# Editing a nanobody against a PIN domain protein

The target is a PIN domain-containing protein from Actinomycetota.

Target sequence: MSVPRVVLDSGVVDLAETDQEFRWVVRDLVEGGWEAVIPTVVLAEAVTGRPTDAPVNRAVKRLGTKDTDQAMARRAGQLRSGAERAKTRRVPSGIDAIVAAHAADAGAGVVFTTDPVDLRRLLADFPQIAVERP

Starting nanobody, numbered sequentially along the chain: EVQLVESGGGLVQTGDSLRLSCAASGSISSKPRMAWFRQAPGKQRELVARVSSLNYANYADFAKVRFTISRDTAKQTVYLQMSSLRPEDTAVYYCAVERRGKTYWGQGTQVTVSS

Computed backbone of the complex, before any changes:
């Protein structure tokens, strides 16, 4: 039902503007019919209030943001609980769980992150969703 | 410069299969988008299939069932497997490579499908 998504976590939002190869990869996927998603909540980690926010602001202007409604937030909680059962590892953050939920909602796509370990745990049951570094 | 060489075209009959190849050489970035287009006489060039920089395939509606695009990244080669060919598939088929707003085209290979 949904198109595949390219979802950006907080650590890669600025890179979507500053790294020319990564910018091309995201653009190529969108031109191929994928939906780019910057979950609004990742701005809480990506924005610093300093001039170095300029590329984050440009990425948001170009790609937009996507809010998280109650259903999505509840799904994020379910993913987080599933990942918690691996008791030998840290519990993924709530923001990571929301990022994962936005990807899981499409059922297929890619999440870009600088730290893929927790997102791979959250998305363990979704083999059609890749988790990649930029 | 990027050089593109298509091969595999020819004259076939309705219902046949044909595999087109396109070898890319020259200075290509690590993740180009590659595609097949076609142009029938008197018509505009149209997309047949595209493979993204991360190897995800996308097809025109007429191609979704009968054609398959694939890439051999090691050889920088893209393929178009065409099956159940029909006379309306008769066209010159062009390979394309796109990166950062620039498109490189091959010379084209003729596919002719007889009744």
């Amino acid at each position: 039902m949904s198109v595949p998504r390219v979802v950006l976590d907080s650590g890669v939002v600025d890179l979507a503007e500053t790294d020319q190869e990564f910018r091309w990869v995201v653009r190529d996927l969108v031109e191929g019919g994928w939906e780019a998603v910057i979950p609004t909540v990742v701005l809480a980690e990506a924005v610093t209030g300093r001039p170095t926010d300029a590329p984050v602001n440009r990425a948001v202007k170009r790609l937009g943001t996507k809010d998280t409604d109650q259903a999505m937030a509840r799904r994020a909680g379910q993913l987080r609980s599933g990942a918690e059962r691996a008791k030998t590892r840290r519990v993924p953050s709530g923001i990571d769980a929301i990022v994962a939920a936005h990807a899981a909602d499409a059922g297929a796509g890619v999440v870009f992150t600088t730290d893929p370990v927790d997102l791979r745990r959250l998305l363990a049951d979704f083999p059609q969703i890749a988790v990649e570094r930029p | 410069e990027v050089q593109l060489v298509e091969s595999g075209g020819g004259l076939v009959q309705t219902g046949d299969s044909l595999r087109l190849s396109c070898a890319a050489s020259g200075s290509i970035s690590s993740k180009p988008r590659m595609a097949w287009f076609r142009q029938a006489p008197g018509k505009q060039r149209e997309l047949v299939a595209r493979v993204s920089s991360l190897n995800y395939a996308n097809y025109a509606d007429f191609a979704k069932v009968r054609f398959t695009i694939s890439r051999d990244t090691a050889k920088q080669t893209v393929y178009l497997q065409m099956s159940s060919l029909r006379p309306e598939d008769t066209a010159v088929y062009y390979c394309a490579v796109e990166r950062r707003g620039k498109t490189y085209w091959g010379q084209g290979t003729q596919v002719t499908v007889s009744s």

All structures and binding outcomes here are a computer model's predictions, not measurements.

1. The first candidate changes the binder's lysine 31 to arginine, arginine 33 to glutamine and leucine 54 to arginine. It is predicted to weaken binding, so the starting design remains the baseline. There, Lys31 makes a backbone hydrogen bond to target Trp24, Arg33 forms salt bridges with target Asp28 and Glu31, and Leu54 rests on target Val25. The candidate has no reliable placement, but losing the salt bridges and putting a charge beside valine are plausible costs.

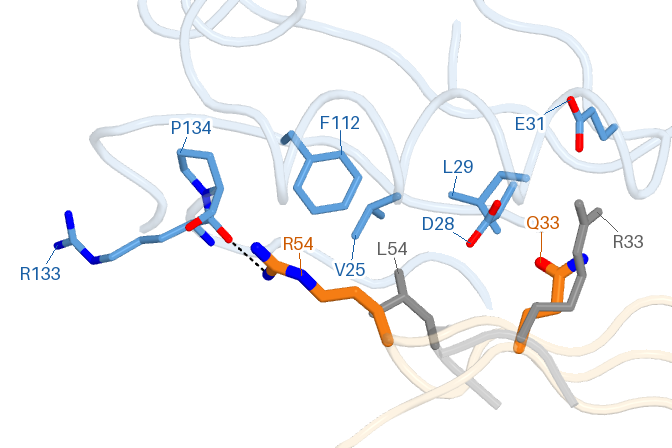
Leucine 54 to arginine and arginine 33 to glutamine near target Val25, Asp28 and Glu31, with old side chains gray, new ones orange and target residues blue. The close-ups each come from a single predicted structure, whose polar contacts are dashed; a bond that most other predictions lack is treated as absent in the text.

2. Changing serine 52 to proline, arginine 100 to leucine and glycine 101 to leucine is disfavored by the calculation. In the baseline, Ser52 and Gly101 only graze the target, while Arg100 hydrogen-bonds to target Gln20 and pairs with Glu21. Leucine can make neither side-chain bond, and proline may strain its loop, though the uncertain structure leaves the cause open.

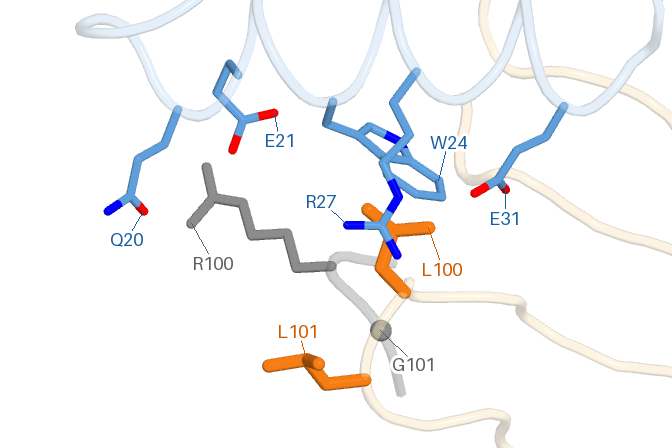
Arginine 100 to leucine and glycine 101 to leucine, overlaid on the earlier pose near target Gln20, Glu21 and Arg27.

3. This candidate takes arginine 50 to isoleucine, leucine 54 to phenylalanine and arginine 99 to isoleucine, and is predicted to weaken binding. Of the original residues, only Leu54 has a firm contact, with target Val25. A rigid ring may fit less well there, but no dependable new contacts are available to explain the result.

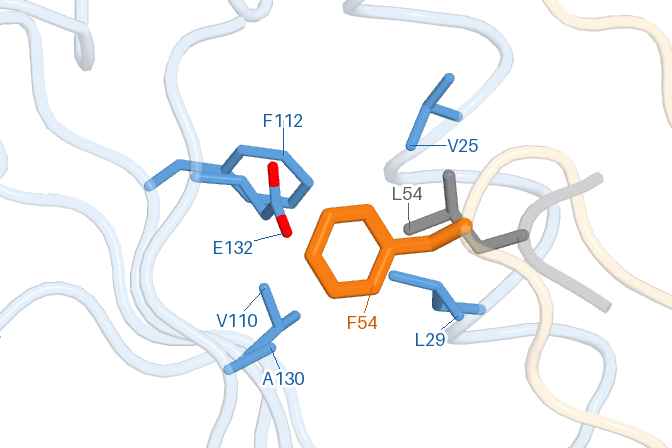
Leucine 54 to phenylalanine near target Val25, Leu29 and Phe112.

4. The edits are serine 30 to phenylalanine, serine 53 to glutamate and glycine 101 to proline. The calculation disfavors them. Baseline Ser53 hydrogen-bonds to target Asp28, whereas the other two positions scarcely reach the target. The new arrangement is unresolved, but glutamate may be repelled by the acidic surface nearby.

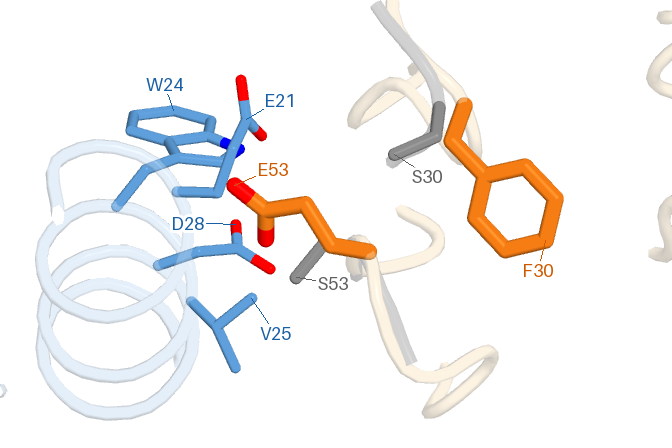
Serine 53 to glutamate and serine 30 to phenylalanine, overlaid on the earlier pose near target Glu21 and Asp28.

5. Together, serine 53 to aspartate, leucine 54 to isoleucine and tyrosine 56 to asparagine are predicted to weaken binding. The model cannot place this candidate with confidence. An acid again replaces the partner of target Asp28, and asparagine lacks the ring that Tyr56 lays against target Leu29 and Trp34. Either could contribute.

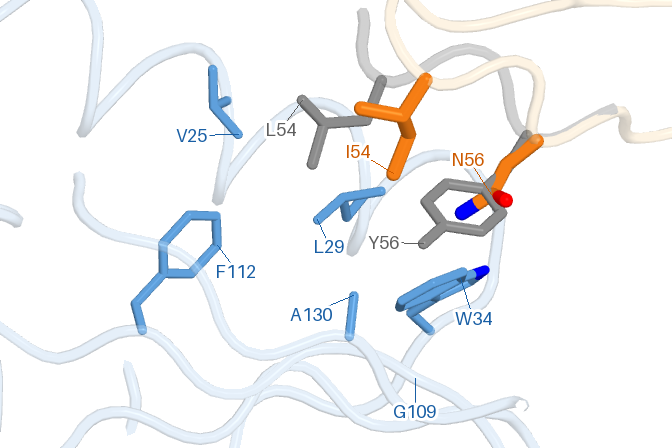
Leucine 54 to isoleucine and tyrosine 56 to asparagine, overlaid on the earlier pose near target Val25, Leu29 and Trp34.

6. Changing serine 52 to asparagine, serine 53 to phenylalanine and arginine 100 to serine is predicted to strengthen binding, and all three edits enter the baseline. Position 53 trades its hydrogen bonds to target Asp28 for packing against Val25, Phe112 and Glu132. Ser100 hydrogen-bonds to target Glu21 in place of the salt bridge, while Asn52 stays peripheral. The binder also shifts: Lys31 leaves target Trp24 for Val25 and Phe112, Leu54 leaves target Val25, Ser29 gains a hydrogen bond to target Glu21, and Glu98 escapes the like charge of target Glu31. Covering nonpolar surface with a ring probably helps, although no edit is tested alone.

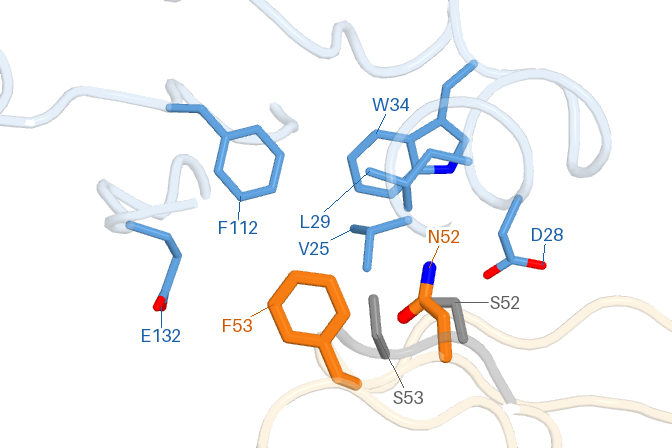
Serine 53 to phenylalanine and serine 52 to asparagine near target Val25, Asp28 and Phe112, with the old binder overlaid on the new pose.

7. The pair lysine 31 to histidine and serine 100 to alanine is strongly favored by the calculation and is carried forward. His31 keeps lysine's contacts with target Val25, Phe112 and the Arg133 backbone, adds packing against Glu132 and Pro134, and hydrogen-bonds to Glu132. Ala100 gives up the hydroxyl bond to target Glu21 but keeps the backbone bond and nestles against Gln20, Glu21 and Trp24. Closer packing at both sites appears to outweigh a lost hydrogen bond from Tyr56 to the target's Gln128 backbone.

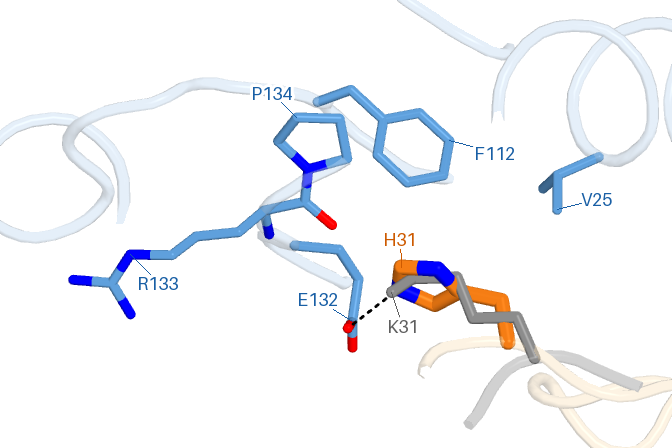
Lysine 31 to histidine among target Val25, Phe112, Glu132, Arg133 and Pro134.

8. This candidate takes serine 29 to leucine, arginine 33 to histidine and phenylalanine 53 to leucine. It is predicted to weaken binding greatly. In the baseline, Ser29 hydrogen-bonds to target Glu21, Arg33 lies on target Trp24 and pairs with Asp28, and Phe53 covers target Val25, Leu29, Phe112 and Glu132. No trustworthy complex emerges, but the shorter, mostly neutral histidine probably forfeits the salt bridge, and leucine offers less surface than phenylalanine.

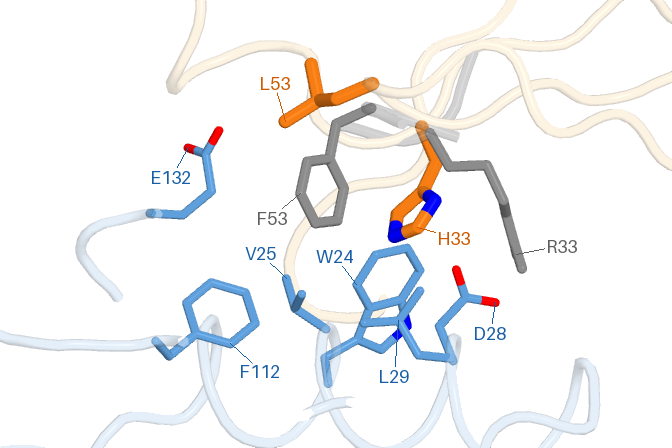
Phenylalanine 53 to leucine and arginine 33 to histidine, overlaid on the earlier pose near target Trp24, Asp28 and Phe112.

9. The edits phenylalanine 53 to tyrosine, leucine 54 to isoleucine and glutamate 98 to aspartate are strongly disfavored. Baseline Phe53 occupies a largely nonpolar patch, Leu54 now meets target Trp34 and Val110, and Glu98 brushes target Trp24. The candidate's placement is uncertain. That such conservative edits cost so much suggests a close fit, perhaps intolerant of an added hydroxyl or altered branching.

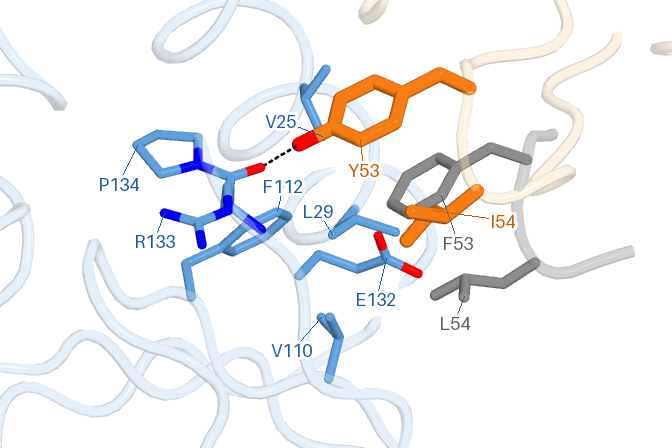
Phenylalanine 53 to tyrosine and leucine 54 to isoleucine near target Val25, Val110 and Phe112.

10. Combining leucine 54 to isoleucine, arginine 99 to phenylalanine and glycine 101 to proline is predicted to weaken binding sharply. Ile54 keeps target Trp34 but loses Val110. The salt bridge from Arg99 to target Glu21 disappears, and neither Phe99 nor Pro101 finds a lasting partner. Ala100 also loses hold of target Glu21, possibly because proline reshapes the loop. A new contact between Tyr56 and target Pro4 does not compensate.

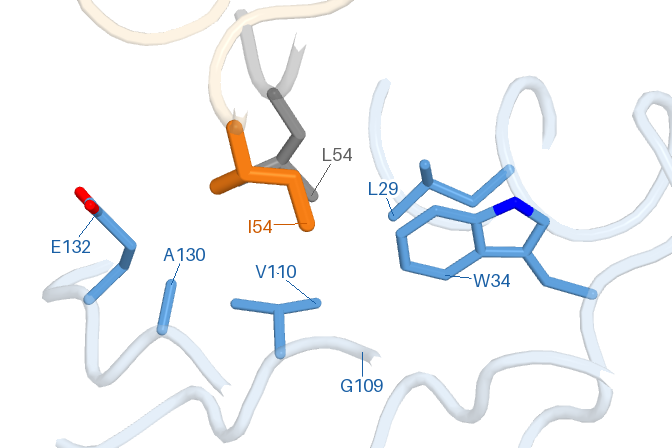
Leucine 54 to isoleucine near target Trp34, Val110 and Ala130.

11. Here the edits are serine 29 to glycine, arginine 33 to isoleucine and arginine 99 to glutamate. The calculation heavily disfavors them. Positions 29 and 99 both release target Glu21, and Ile33 loses the packing on target Trp24 and the salt bridge to Asp28, although binder Arg50 takes over that pairing. His31 and Ala100 lose hydrogen bonds too. Removing positive charge while adding negative charge probably suits this acidic helix poorly.

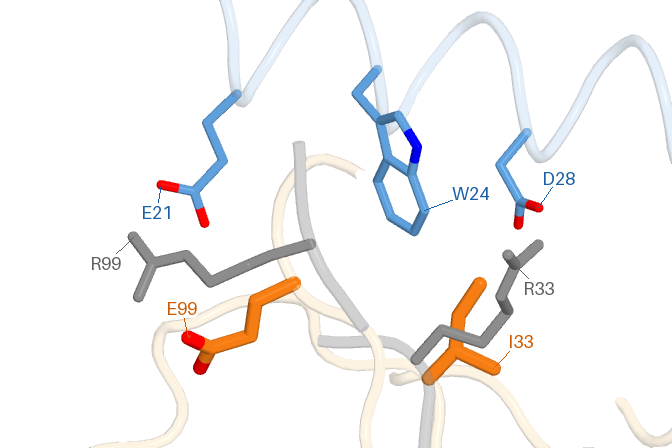
Arginine 33 to isoleucine and arginine 99 to glutamate near target Glu21, Trp24 and Asp28.

12. Changing arginine 99 to glycine, alanine 100 to proline and glycine 101 to threonine leaves predicted binding about the same, and the baseline stands. Both the salt bridge and the backbone hydrogen bond to target Glu21 vanish. Pro100 still sits against target Gln20 and Trp24, while Gly99 and Thr101 make only glancing contact. This loop's bonds to Glu21 therefore seem dispensable, and are unlikely to explain the preceding two results alone.

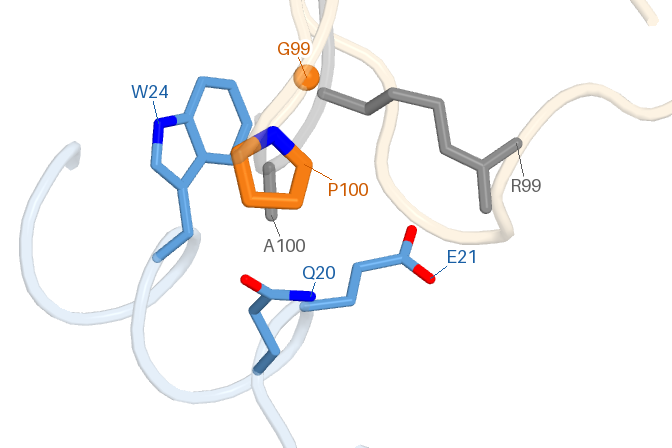
Alanine 100 to proline and arginine 99 to glycine near target Gln20, Glu21 and Trp24.

13. The candidate with arginine 50 to tyrosine, arginine 99 to phenylalanine and glycine 101 to phenylalanine is favored by the calculation and becomes the baseline. Where glycine had no stable contact, Phe101 spreads over target Gln20, Arg23, Trp24 and Arg27. Phe99 exchanges the salt bridge for packing on target Trp24, and position 50, previously unengaged, skims target Glu31 and Gly32. Ala100 loses some contacts, but Asn52, Leu54 and Tyr56 gain target Leu29, Ala130 and Pro4, respectively. Aromatic cover of the helix is a likely benefit. Phe99 finds no partner in candidate 10, so its role seems to depend on the accompanying edits.

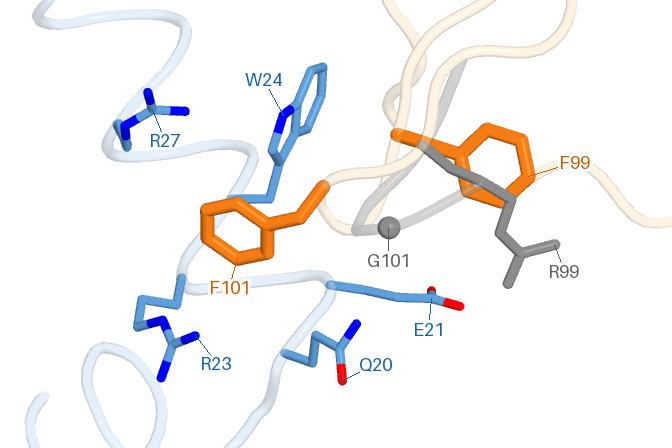
Glycine 101 to phenylalanine and arginine 99 to phenylalanine near target Gln20, Arg23, Trp24 and Arg27.

14. Together, serine 29 to threonine, glutamate 98 to alanine and phenylalanine 99 to histidine are predicted to weaken binding greatly. Baseline Ser29 now hardly meets target Glu21, but Glu98 and Phe99 both press against target Trp24. A shorter side chain and a smaller, more polar ring may uncover that tryptophan, though the modelled complex is too uncertain to confirm this.

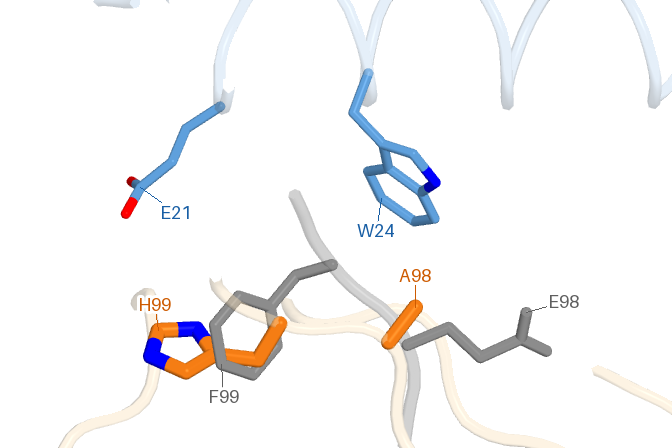
Glutamate 98 to alanine and phenylalanine 99 to histidine, overlaid on the earlier pose near target Glu21 and Trp24.

15. Changing serine 29 to arginine, phenylalanine 53 to tryptophan and phenylalanine 101 to leucine is strongly disfavored. Arg29 gains a salt bridge to target Glu21, and Trp53 a hydrogen bond to target Glu132. However, Trp53 loses target Phe112, Leu101 retains only target Trp24, and His31 parts from target Phe112, Arg133 and Pro134. The bulkier tryptophan may displace His31, and the new polar bonds apparently cannot repay the lost packing.

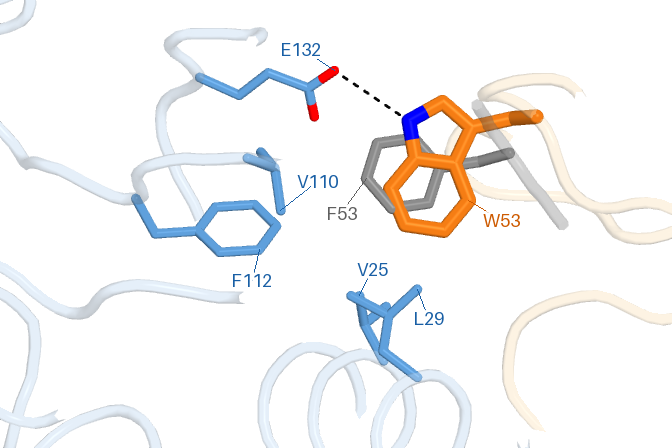
Phenylalanine 53 to tryptophan near target Val25, Leu29, Phe112 and Glu132.

The best design is candidate 13, which also carries the edits of candidates 6 and 7 and is predicted to bind far more strongly than the start.

Final sequence: EVQLVESGGGLVQTGDSLRLSCAASGSISSHPRMAWFRQAPGKQRELVAYVNFLNYANYADFAKVRFTISRDTAKQTVYLQMSSLRPEDTAVYYCAVEFAFKTYWGQGTQVTVSS

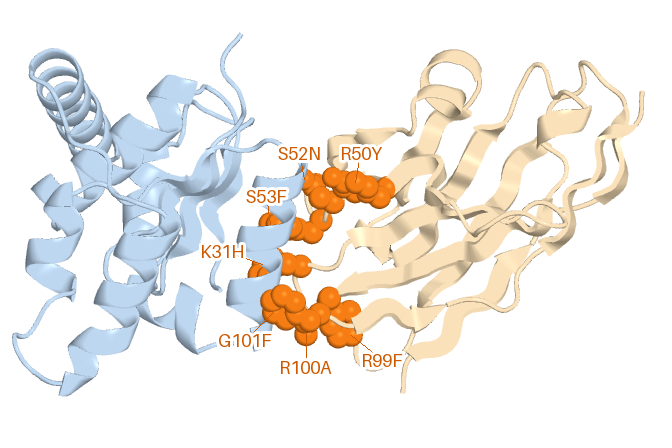
The final complex, with the target pale blue, the binder pale orange and side chains that differ from the start as orange spheres.

The predictions favor a binder that packs closely over two neighboring target surfaces. On the patch around target Val25, Leu29 and Phe112, they favor phenylalanine at binder position 53 and histidine at 31, which both packs and hydrogen-bonds. Binder Leu54 and Tyr56 extend this nonpolar cover to target Trp34. On the helix face around target Trp24, they favor phenylalanines at 99 and 101 flanking a compact Ala100, with Glu98 packing alongside and Arg33 supplying a salt bridge to target Asp28.

Because the edits come in groups, the cautions are inferences. Disfavored candidates include those that replace Arg33 or Leu54, put proline at 101, reduce the cover on target Trp24, or put an acid, leucine, tyrosine or tryptophan at 53. Salt bridges to target Glu21 appear optional and not worth a loss of packing.